Editing a minibinder against a DnaA N-terminal domain

The target is a DnaA N-terminal domain-containing protein from candidate-phyla bacteria, and the sequence here may be just one domain of it.

Target sequence: MNSEELWQAVLAQLQLSLSPASFTTWFKNTKISSLEKNTAIISVPNSFVKEWLEQKYTKTILKILHSLNEDIKEIRYEIKSVKKEEKSRETLLF

Starting binder, 89 residues: SLLRKRAVKRLADLGVELAKPDYAEAKRTGDTTRMREKITEIIRHVARQVGPRMVRLGEDVIPMLPEMNADELFEALEDTLEFFVSKVQ

Structure prediction before any mutation:
Amino acid sequence: MNSEELWQAVLAQLQLSLSPASFTTWFKNTKISSLEKNTAIISVPNSFVKEWLEQKYTKTILKILHSLNEDIKEIRYEIKSVKKEEKSRETLLF
Amino acid sequence: SLLRKRAVKRLADLGVELAKPDYAEAKRTGDTTRMREKITEIIRHVARQVGPRMVRLGEDVIPMLPEMNADELFEALEDTLEFFVSKVQ
Repeated sequence: MNSEELWQAVLAQLQLSLSPASFTTWFKNTKISSLEKNTAIISVPNSFVKEWLEQKYTKTILKILHSLNEDIKEIRYEIKSVKKEEKSRETLLF
Repeated sequence: SLLRKRAVKRLADLGVELAKPDYAEAKRTGDTTRMREKITEIIRHVARQVGPRMVRLGEDVIPMLPEMNADELFEALEDTLEFFVSKVQ
């Protein structure tokens, strides 16, 4: 299971346990950016989302991640501007 | 202090109540403009009562609001204020 498939499985489980508003508000534009040994690194859009997910959801996300891949023992967050990175690549193609 | 946290919590709760008429209108019409303006004002006001770090974090939330429907906006308001209250020393 690659990181994209893994994250979609996590999101699917979160969506079952959260209100629709809670899920769409905070998990839009999130992904696993890398899997390192025992750590999943989750990309989030800004510092507020990072701190809110750290405080509110880290235990829940880690529980789901670990159930899908028992090697994962830790979550870290990184702030990433996905729209800016993709637009820069498209610009360079011209 | 517990007294300061209670005061900020009360302010946050009043902010949520003040947003409810604009929330009801946004759900009825699909136009979230007034609700977003109200929520922006509330987030900034409560953030100032906690401190400059919360003011900076509130400014990360505000650009997200135009992409949200009424239910998402109300959730964003409640959750942002919950986070602010939790950070009162």

The target's site is mostly helical. It offers the aromatics W26, F48 and W52, a small-residue patch at A21, S22, T24 and T25, and the polar groups of N46, S47, E51, Q55 and K56. Binder helices 3 and 4 lie against it.

All structures and outcomes here are computed, not measured. Each step edits the reference, meaning the best design so far. Edited residues are the binder's, and their partners are the target's.

Step 1. E72M replaces a helix 4 glutamate that rests against T24 and hydrogen bonds to it, while its backbone bonds to T25. The variant probably binds much less strongly. Methionine touches A21 and T24 but makes neither bond, suggesting that nonpolar contact is a poor substitute beside these threonines.

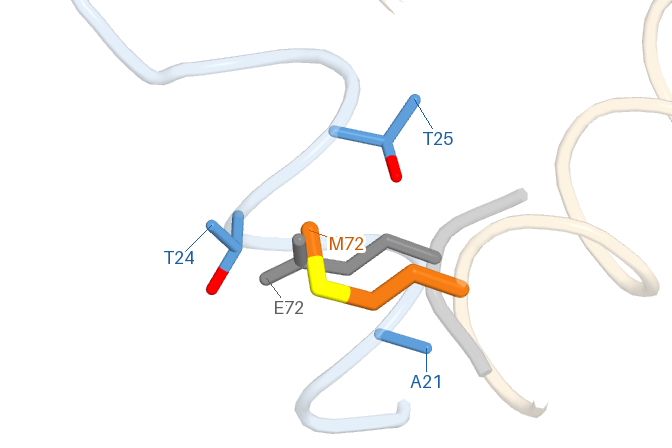
E72M near target A21, T24 and T25, with the old side chain gray, the new one orange and target residues blue. Dashes in these pictures mark polar contacts in a single prediction; only those that persist from model to model count as bonds in the text.

Step 2. F84Y adds a hydroxyl to a helix 4 ring that only grazes F48. Predicted binding drops sharply. Tyrosine still grazes F48, and binder E72 gains contact with A21, but D60 loses its bond to the S47 backbone and E82 leaves W52. The hydroxyl may shift how the helices sit.

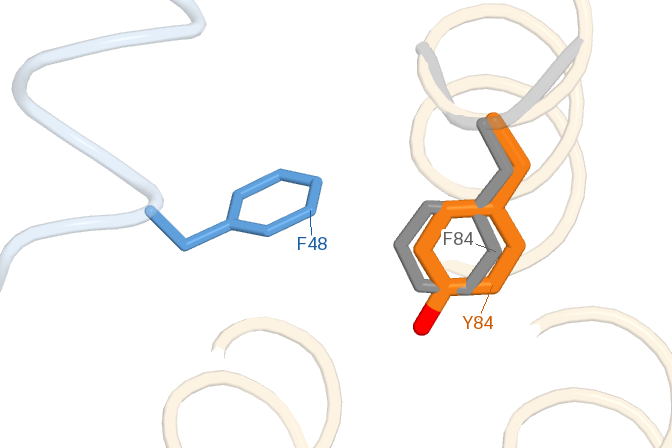
F84Y beside target F48.

Step 3. R53Y changes a helix 3 arginine that forms a salt bridge with E51. Against the reference, it likely ties on binding and is not kept. Tyrosine hydrogen bonds to E51 and lies against it, which may compensate for the lost charge pair.

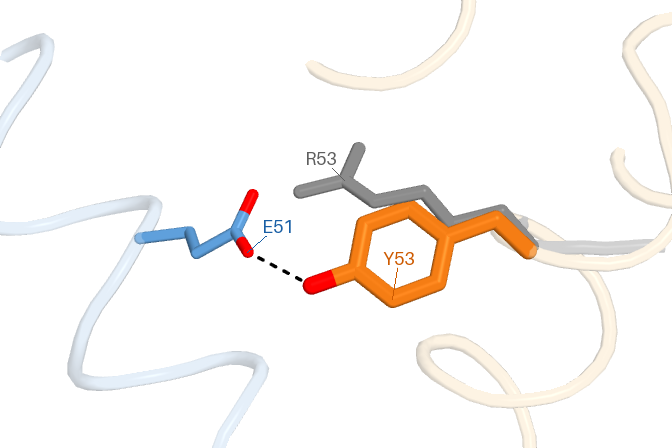
R53Y beside target E51.

Step 4. D60E+D79K changes two aspartates. D60, in helix 3, touches N46 and hydrogen bonds to it and the S47 backbone. D79, in helix 4, bonds to W26 and lies against W26 and W52. The variant probably binds far less strongly. No reliable placement emerges, so neither edit can be singled out, although lysine cannot accept a hydrogen bond from a tryptophan NH as aspartate can.

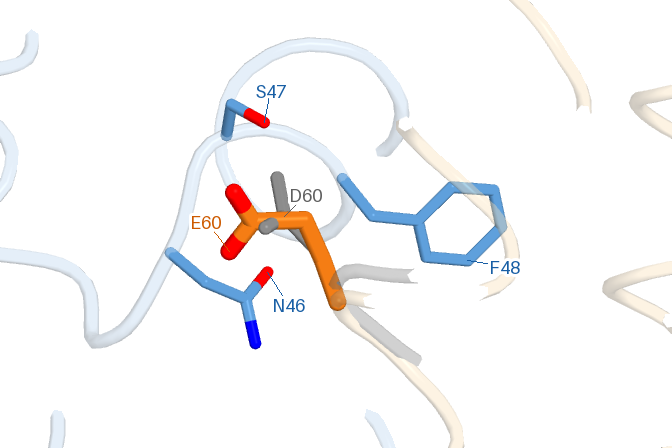
D60E with target N46, S47 and F48.

Step 5. E75Q neutralizes a helix 4 glutamate that touches A21 and S22 and hydrogen bonds to S22. Predicted binding rises, and this becomes the reference. Glutamine keeps the same contacts, so they do not explain the gain. Perhaps a neutral amide is easier to shield from water against this uncharged patch.

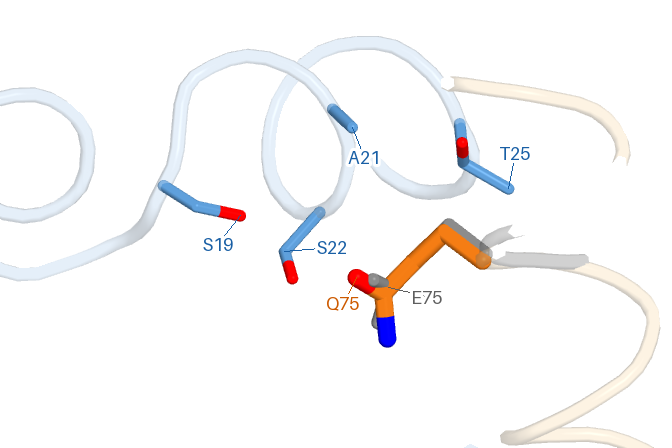
E75Q with target S19, A21, S22 and T25.

Step 6. E72S shortens the glutamate that bonds to T24 and T25. Against the new reference, it likely loses by a wide margin. Serine makes only a glancing contact with A21, and the missing threonine bonds are a plausible cause.

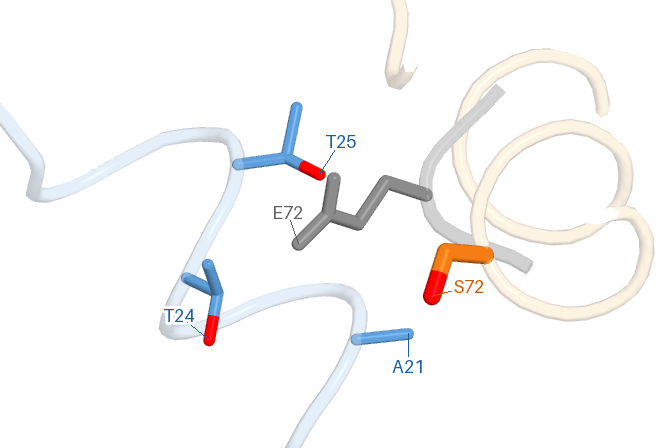
E72S with target A21, T24 and T25.

Step 7. R53L+D79E replaces the arginine paired with E51 and lengthens the aspartate against W26 and W52. The variant probably binds much more weakly, and its position on the target is uncertain. Leucine cannot hydrogen bond to E51, and glutamate may overreach W26, but the two effects cannot be separated.

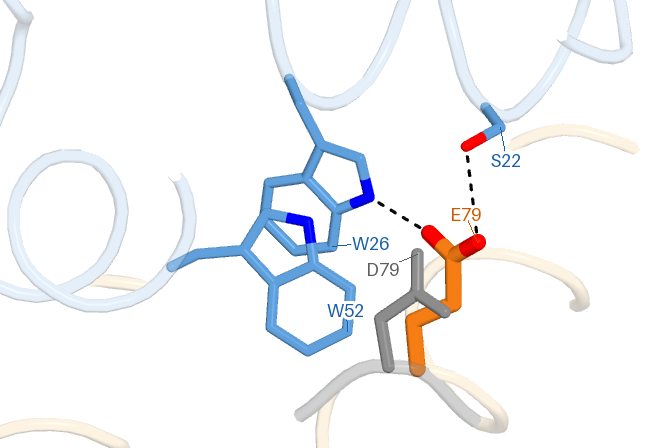
D79E with target S22, W26 and W52.

Step 8. D60Y+V61I enlarges two helix 3 neighbors. D60 now bonds to N46 and the backbone of S47 and F48, while V61 sits against F48. Predicted binding falls steeply. The model finds no dependable arrangement; crowding is possible, but either edit could be responsible.

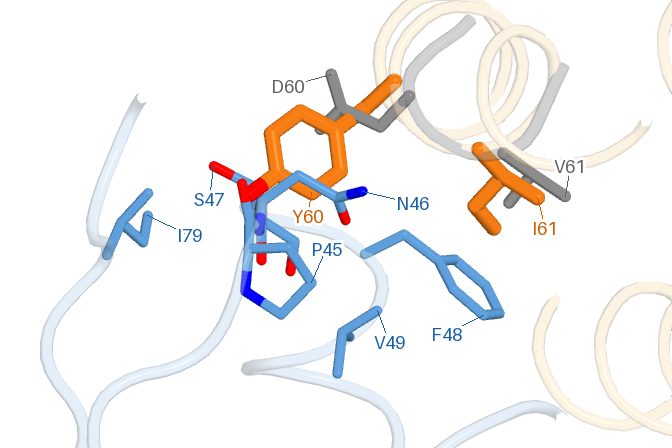
D60Y+V61I laid onto the earlier design's pose, with target P45, N46, S47, F48, V49 and I79.

Step 9. P63G+E72S changes a helix 3 proline with no lasting target contact, along with the glutamate bonded to T24 and T25. Against the reference, the pair likely wins on binding, and both edits are carried forward. Serine now bonds to T25 through its backbone and side chain, while D60's backbone bond to N46 and Q75's bond to S22 disappear. Since E72S alone fared badly in step 6, P63G makes the difference in this setting. Glycine stays clear of the target, so it may let the helices settle with serine in reach of T25.

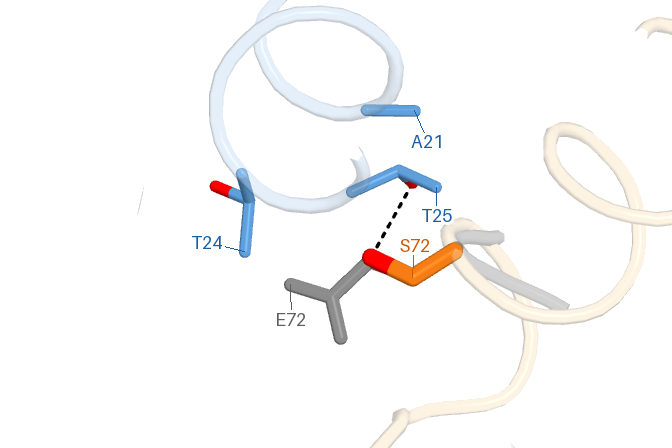
E72S with target A21, T24 and T25.

Step 10. E82K reverses the charge of a helix 4 residue that lies against W52 and forms a salt bridge with K56. The variant probably binds about as strongly, so the reference stays. Lysine merely brushes W52, and binder Q75 regains its bond to S22. The salt bridge appears dispensable, perhaps because water competes for both partners.

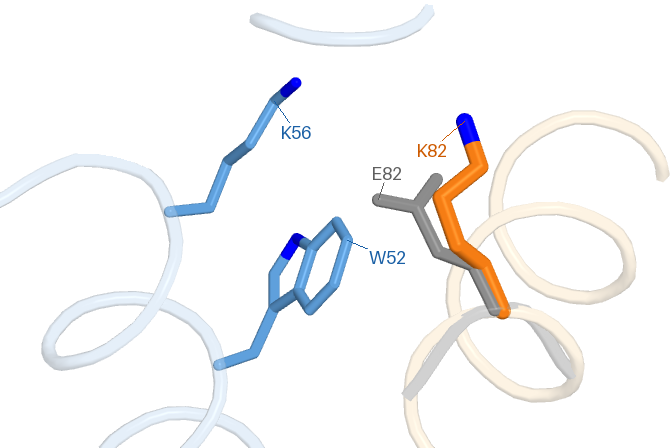
E82K with target W52 and K56.

Step 11. S72I+S86G replaces two helix 4 serines, which hydrogen bond to T25 and Q55 respectively. Predicted binding goes down sharply. Isoleucine touches A21, T24 and T25 without bonding, glycine makes no consistent contact, and binder M68 comes away from T25. Lost hydrogen bonds at either end of the helix could matter, as could glycine's tendency to loosen helices.

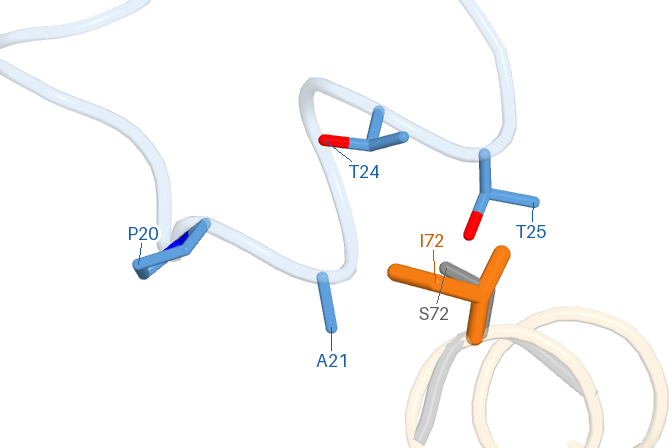
S72I with target P20, A21, T24 and T25, the old binder laid onto the new pose.

Step 12. V61P+S72A changes the valine against F48 and the serine bonded to T25. Against the reference, the pair likely loses heavily. The binder cannot be placed with confidence. Proline may distort helix 3, and alanine lacks serine's hydroxyl, so both are suspects.

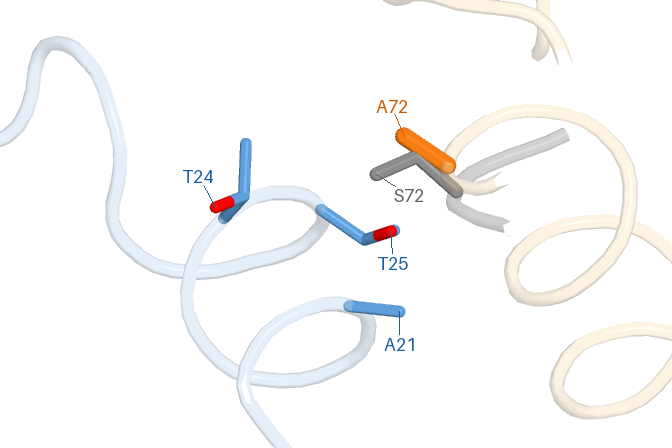
S72A with target A21, T24 and T25.

Step 13. D60E+E67D swaps acids in helix 3, where D60 touches N46 and bonds to the backbone of S47 and F48, and E67 just reaches K28. The variant probably binds about as strongly and is not adopted. E60 keeps only the N46 contact, and D67 still skims K28. Those backbone bonds seem expendable here, which casts suspicion on D79K in step 4, although the reference has since changed.

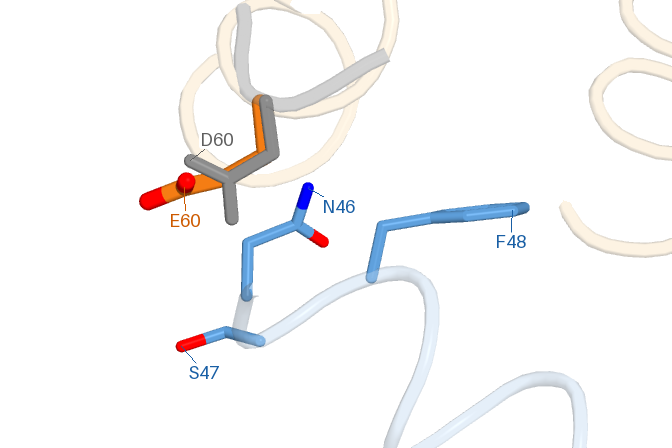
D60E with target N46, S47 and F48.

Step 14. A76Q+E82F replaces a helix 4 alanine resting on W26 and the glutamate that meets W52 and K56. Predicted binding declines greatly, with no trustworthy model of the complex. Position 82 tolerated lysine, so crowding of W26 by glutamine is a reasonable guess, but phenylalanine is not cleared.

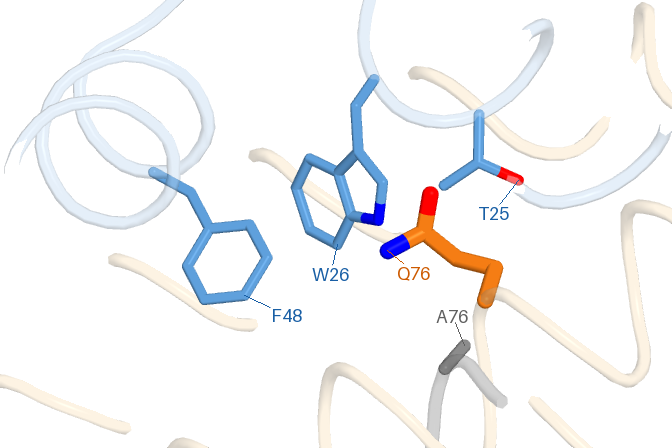
A76Q with target T25, W26 and F48.

Step 15. V61L enlarges the valine against F48. Compared with the reference, it likely ties, and valine stays. Leucine reaches both W26 and F48, and binder Q75 bonds to S22 again. However, M64 leaves W26, M68 leaves T25, and D60 loses its bond to the F48 backbone. The extra bulk seems to trade one set of contacts for another.

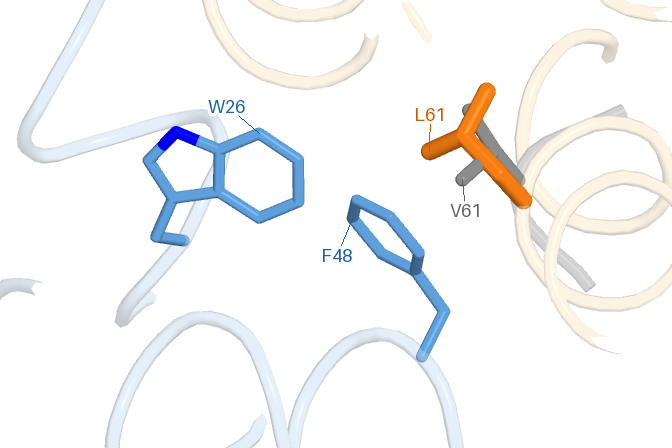
V61L with target W26 and F48.

Step 16. M68H+E82N changes a loop methionine lying against T25 and the glutamate at W52 and K56. The variant probably binds far less strongly. Neither new residue holds a contact. Binder D60 also loses its bond to the F48 backbone, S72 loses its side-chain bond to T25, and A76 leaves W26. This suggests a broad loosening that cannot be assigned to one edit.

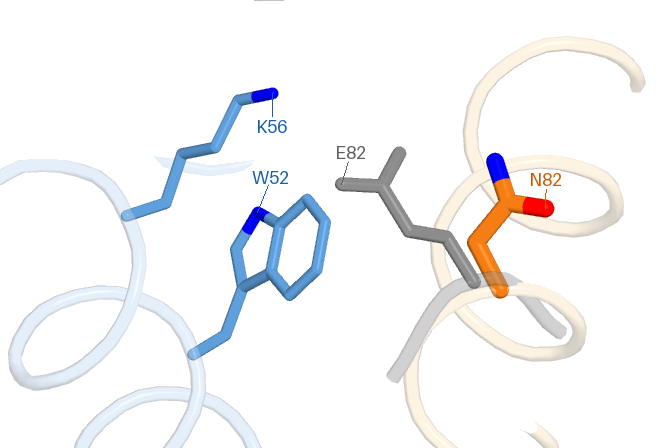
E82N with target W52 and K56.

Step 17. R53H shortens the arginine paired with E51. Predicted binding moves downward. Histidine hydrogen bonds to E51, but offers neither arginine's salt bridge nor the added packing of tyrosine in step 3. A hydrogen bond alone is apparently not enough.

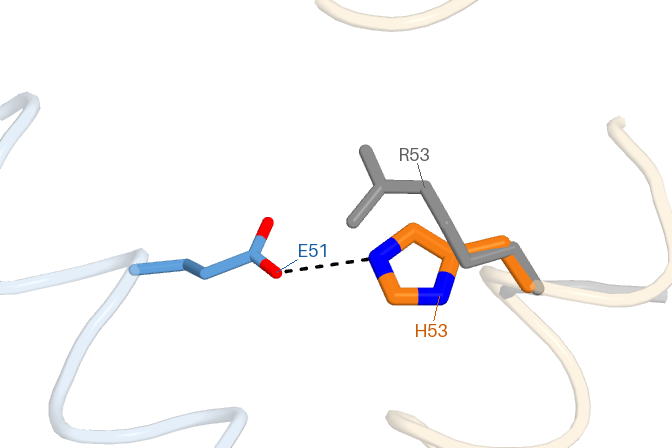
R53H beside target E51.

Step 18. M68A+T80L trims the methionine against T25 and enlarges a helix 4 threonine against F48. Against the reference, the pair likely loses by a large margin. Where the binder sits is left unresolved. Leucine may crowd F48, or alanine may leave the loop unsupported.

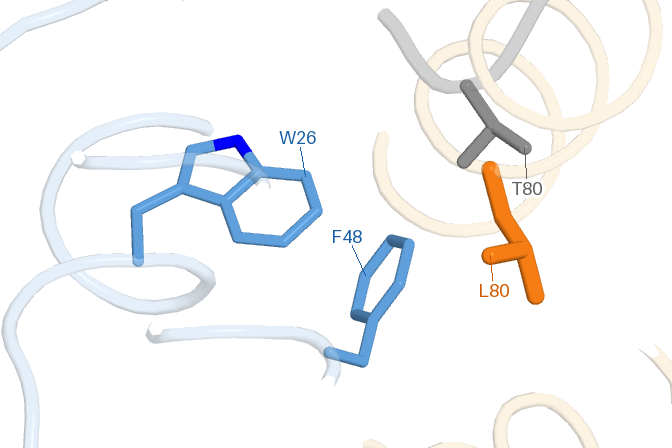
T80L with target W26 and F48.

Step 19. D60S+E67L replaces the aspartate at N46, S47 and F48 and the glutamate at the edge of K28. The variant probably binds much less strongly. Serine touches N46 and bonds to S47, leucine finds no stable partner, and binder M68 leaves T25 while Q75 regains its bond to S22. Step 13 tolerated losing D60's backbone bonds and kept both acids, so lost negative charge may be the better explanation, at either position.

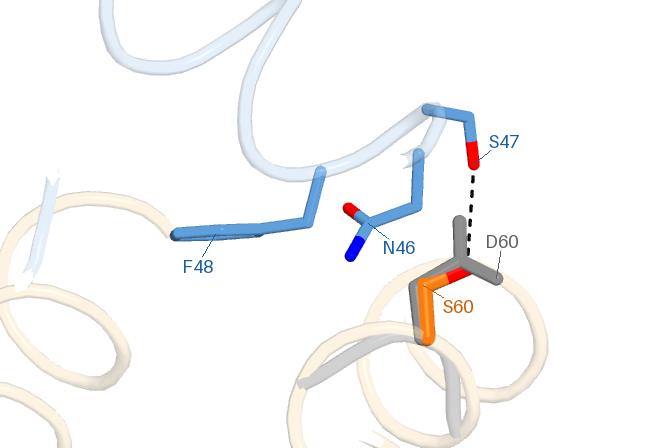
D60S with target N46, S47 and F48, the old binder laid onto the new pose.

The best design overall comes from step 9 and carries P63G+E72S+E75Q. It is predicted to bind far better than the start, with a confidently modelled interface.

Final sequence: SLLRKRAVKRLADLGVELAKPDYAEAKRTGDTTRMREKITEIIRHVARQVGPRMVRLGEDVIGMLPEMNADSLFQALEDTLEFFVSKVQ

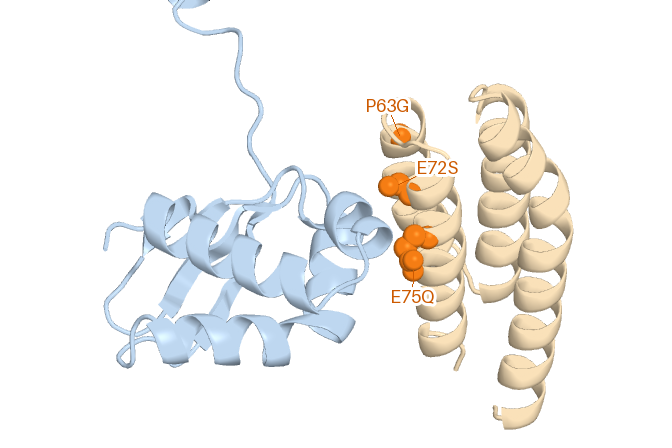
The whole final complex, with the target pale blue, the binder pale orange and side chains that differ from the start as orange spheres.

The predictions favor a binder that fits closely around the target's aromatics. Binder L57, V61, T80 and F83 meet F48; M64, A76 and D79 meet W26; and D79, E82 and F83 meet W52. Nonpolar side chains suit most of this core, with valine or leucine at 61. Small residues at 76 and 80 and the hydrogen-bonding aspartate at 79 look safest, though they were changed only in paired edits.

Around the core, the predictions favor polar partners: neutral glutamine at 75 for A21 and S22, serine at 72 for T25 when accompanied by glycine at 63, and arginine or tyrosine at 53 for E51. They also favor keeping acids at 60 and 67, methionine at 68 against T25, and S86, which joins binder K87 in bonding to Q55. Position 82 accepts either glutamate or lysine. They argue against nonpolar residues at 72, serine there while proline remains at 63, histidine at 53 and tyrosine at 84.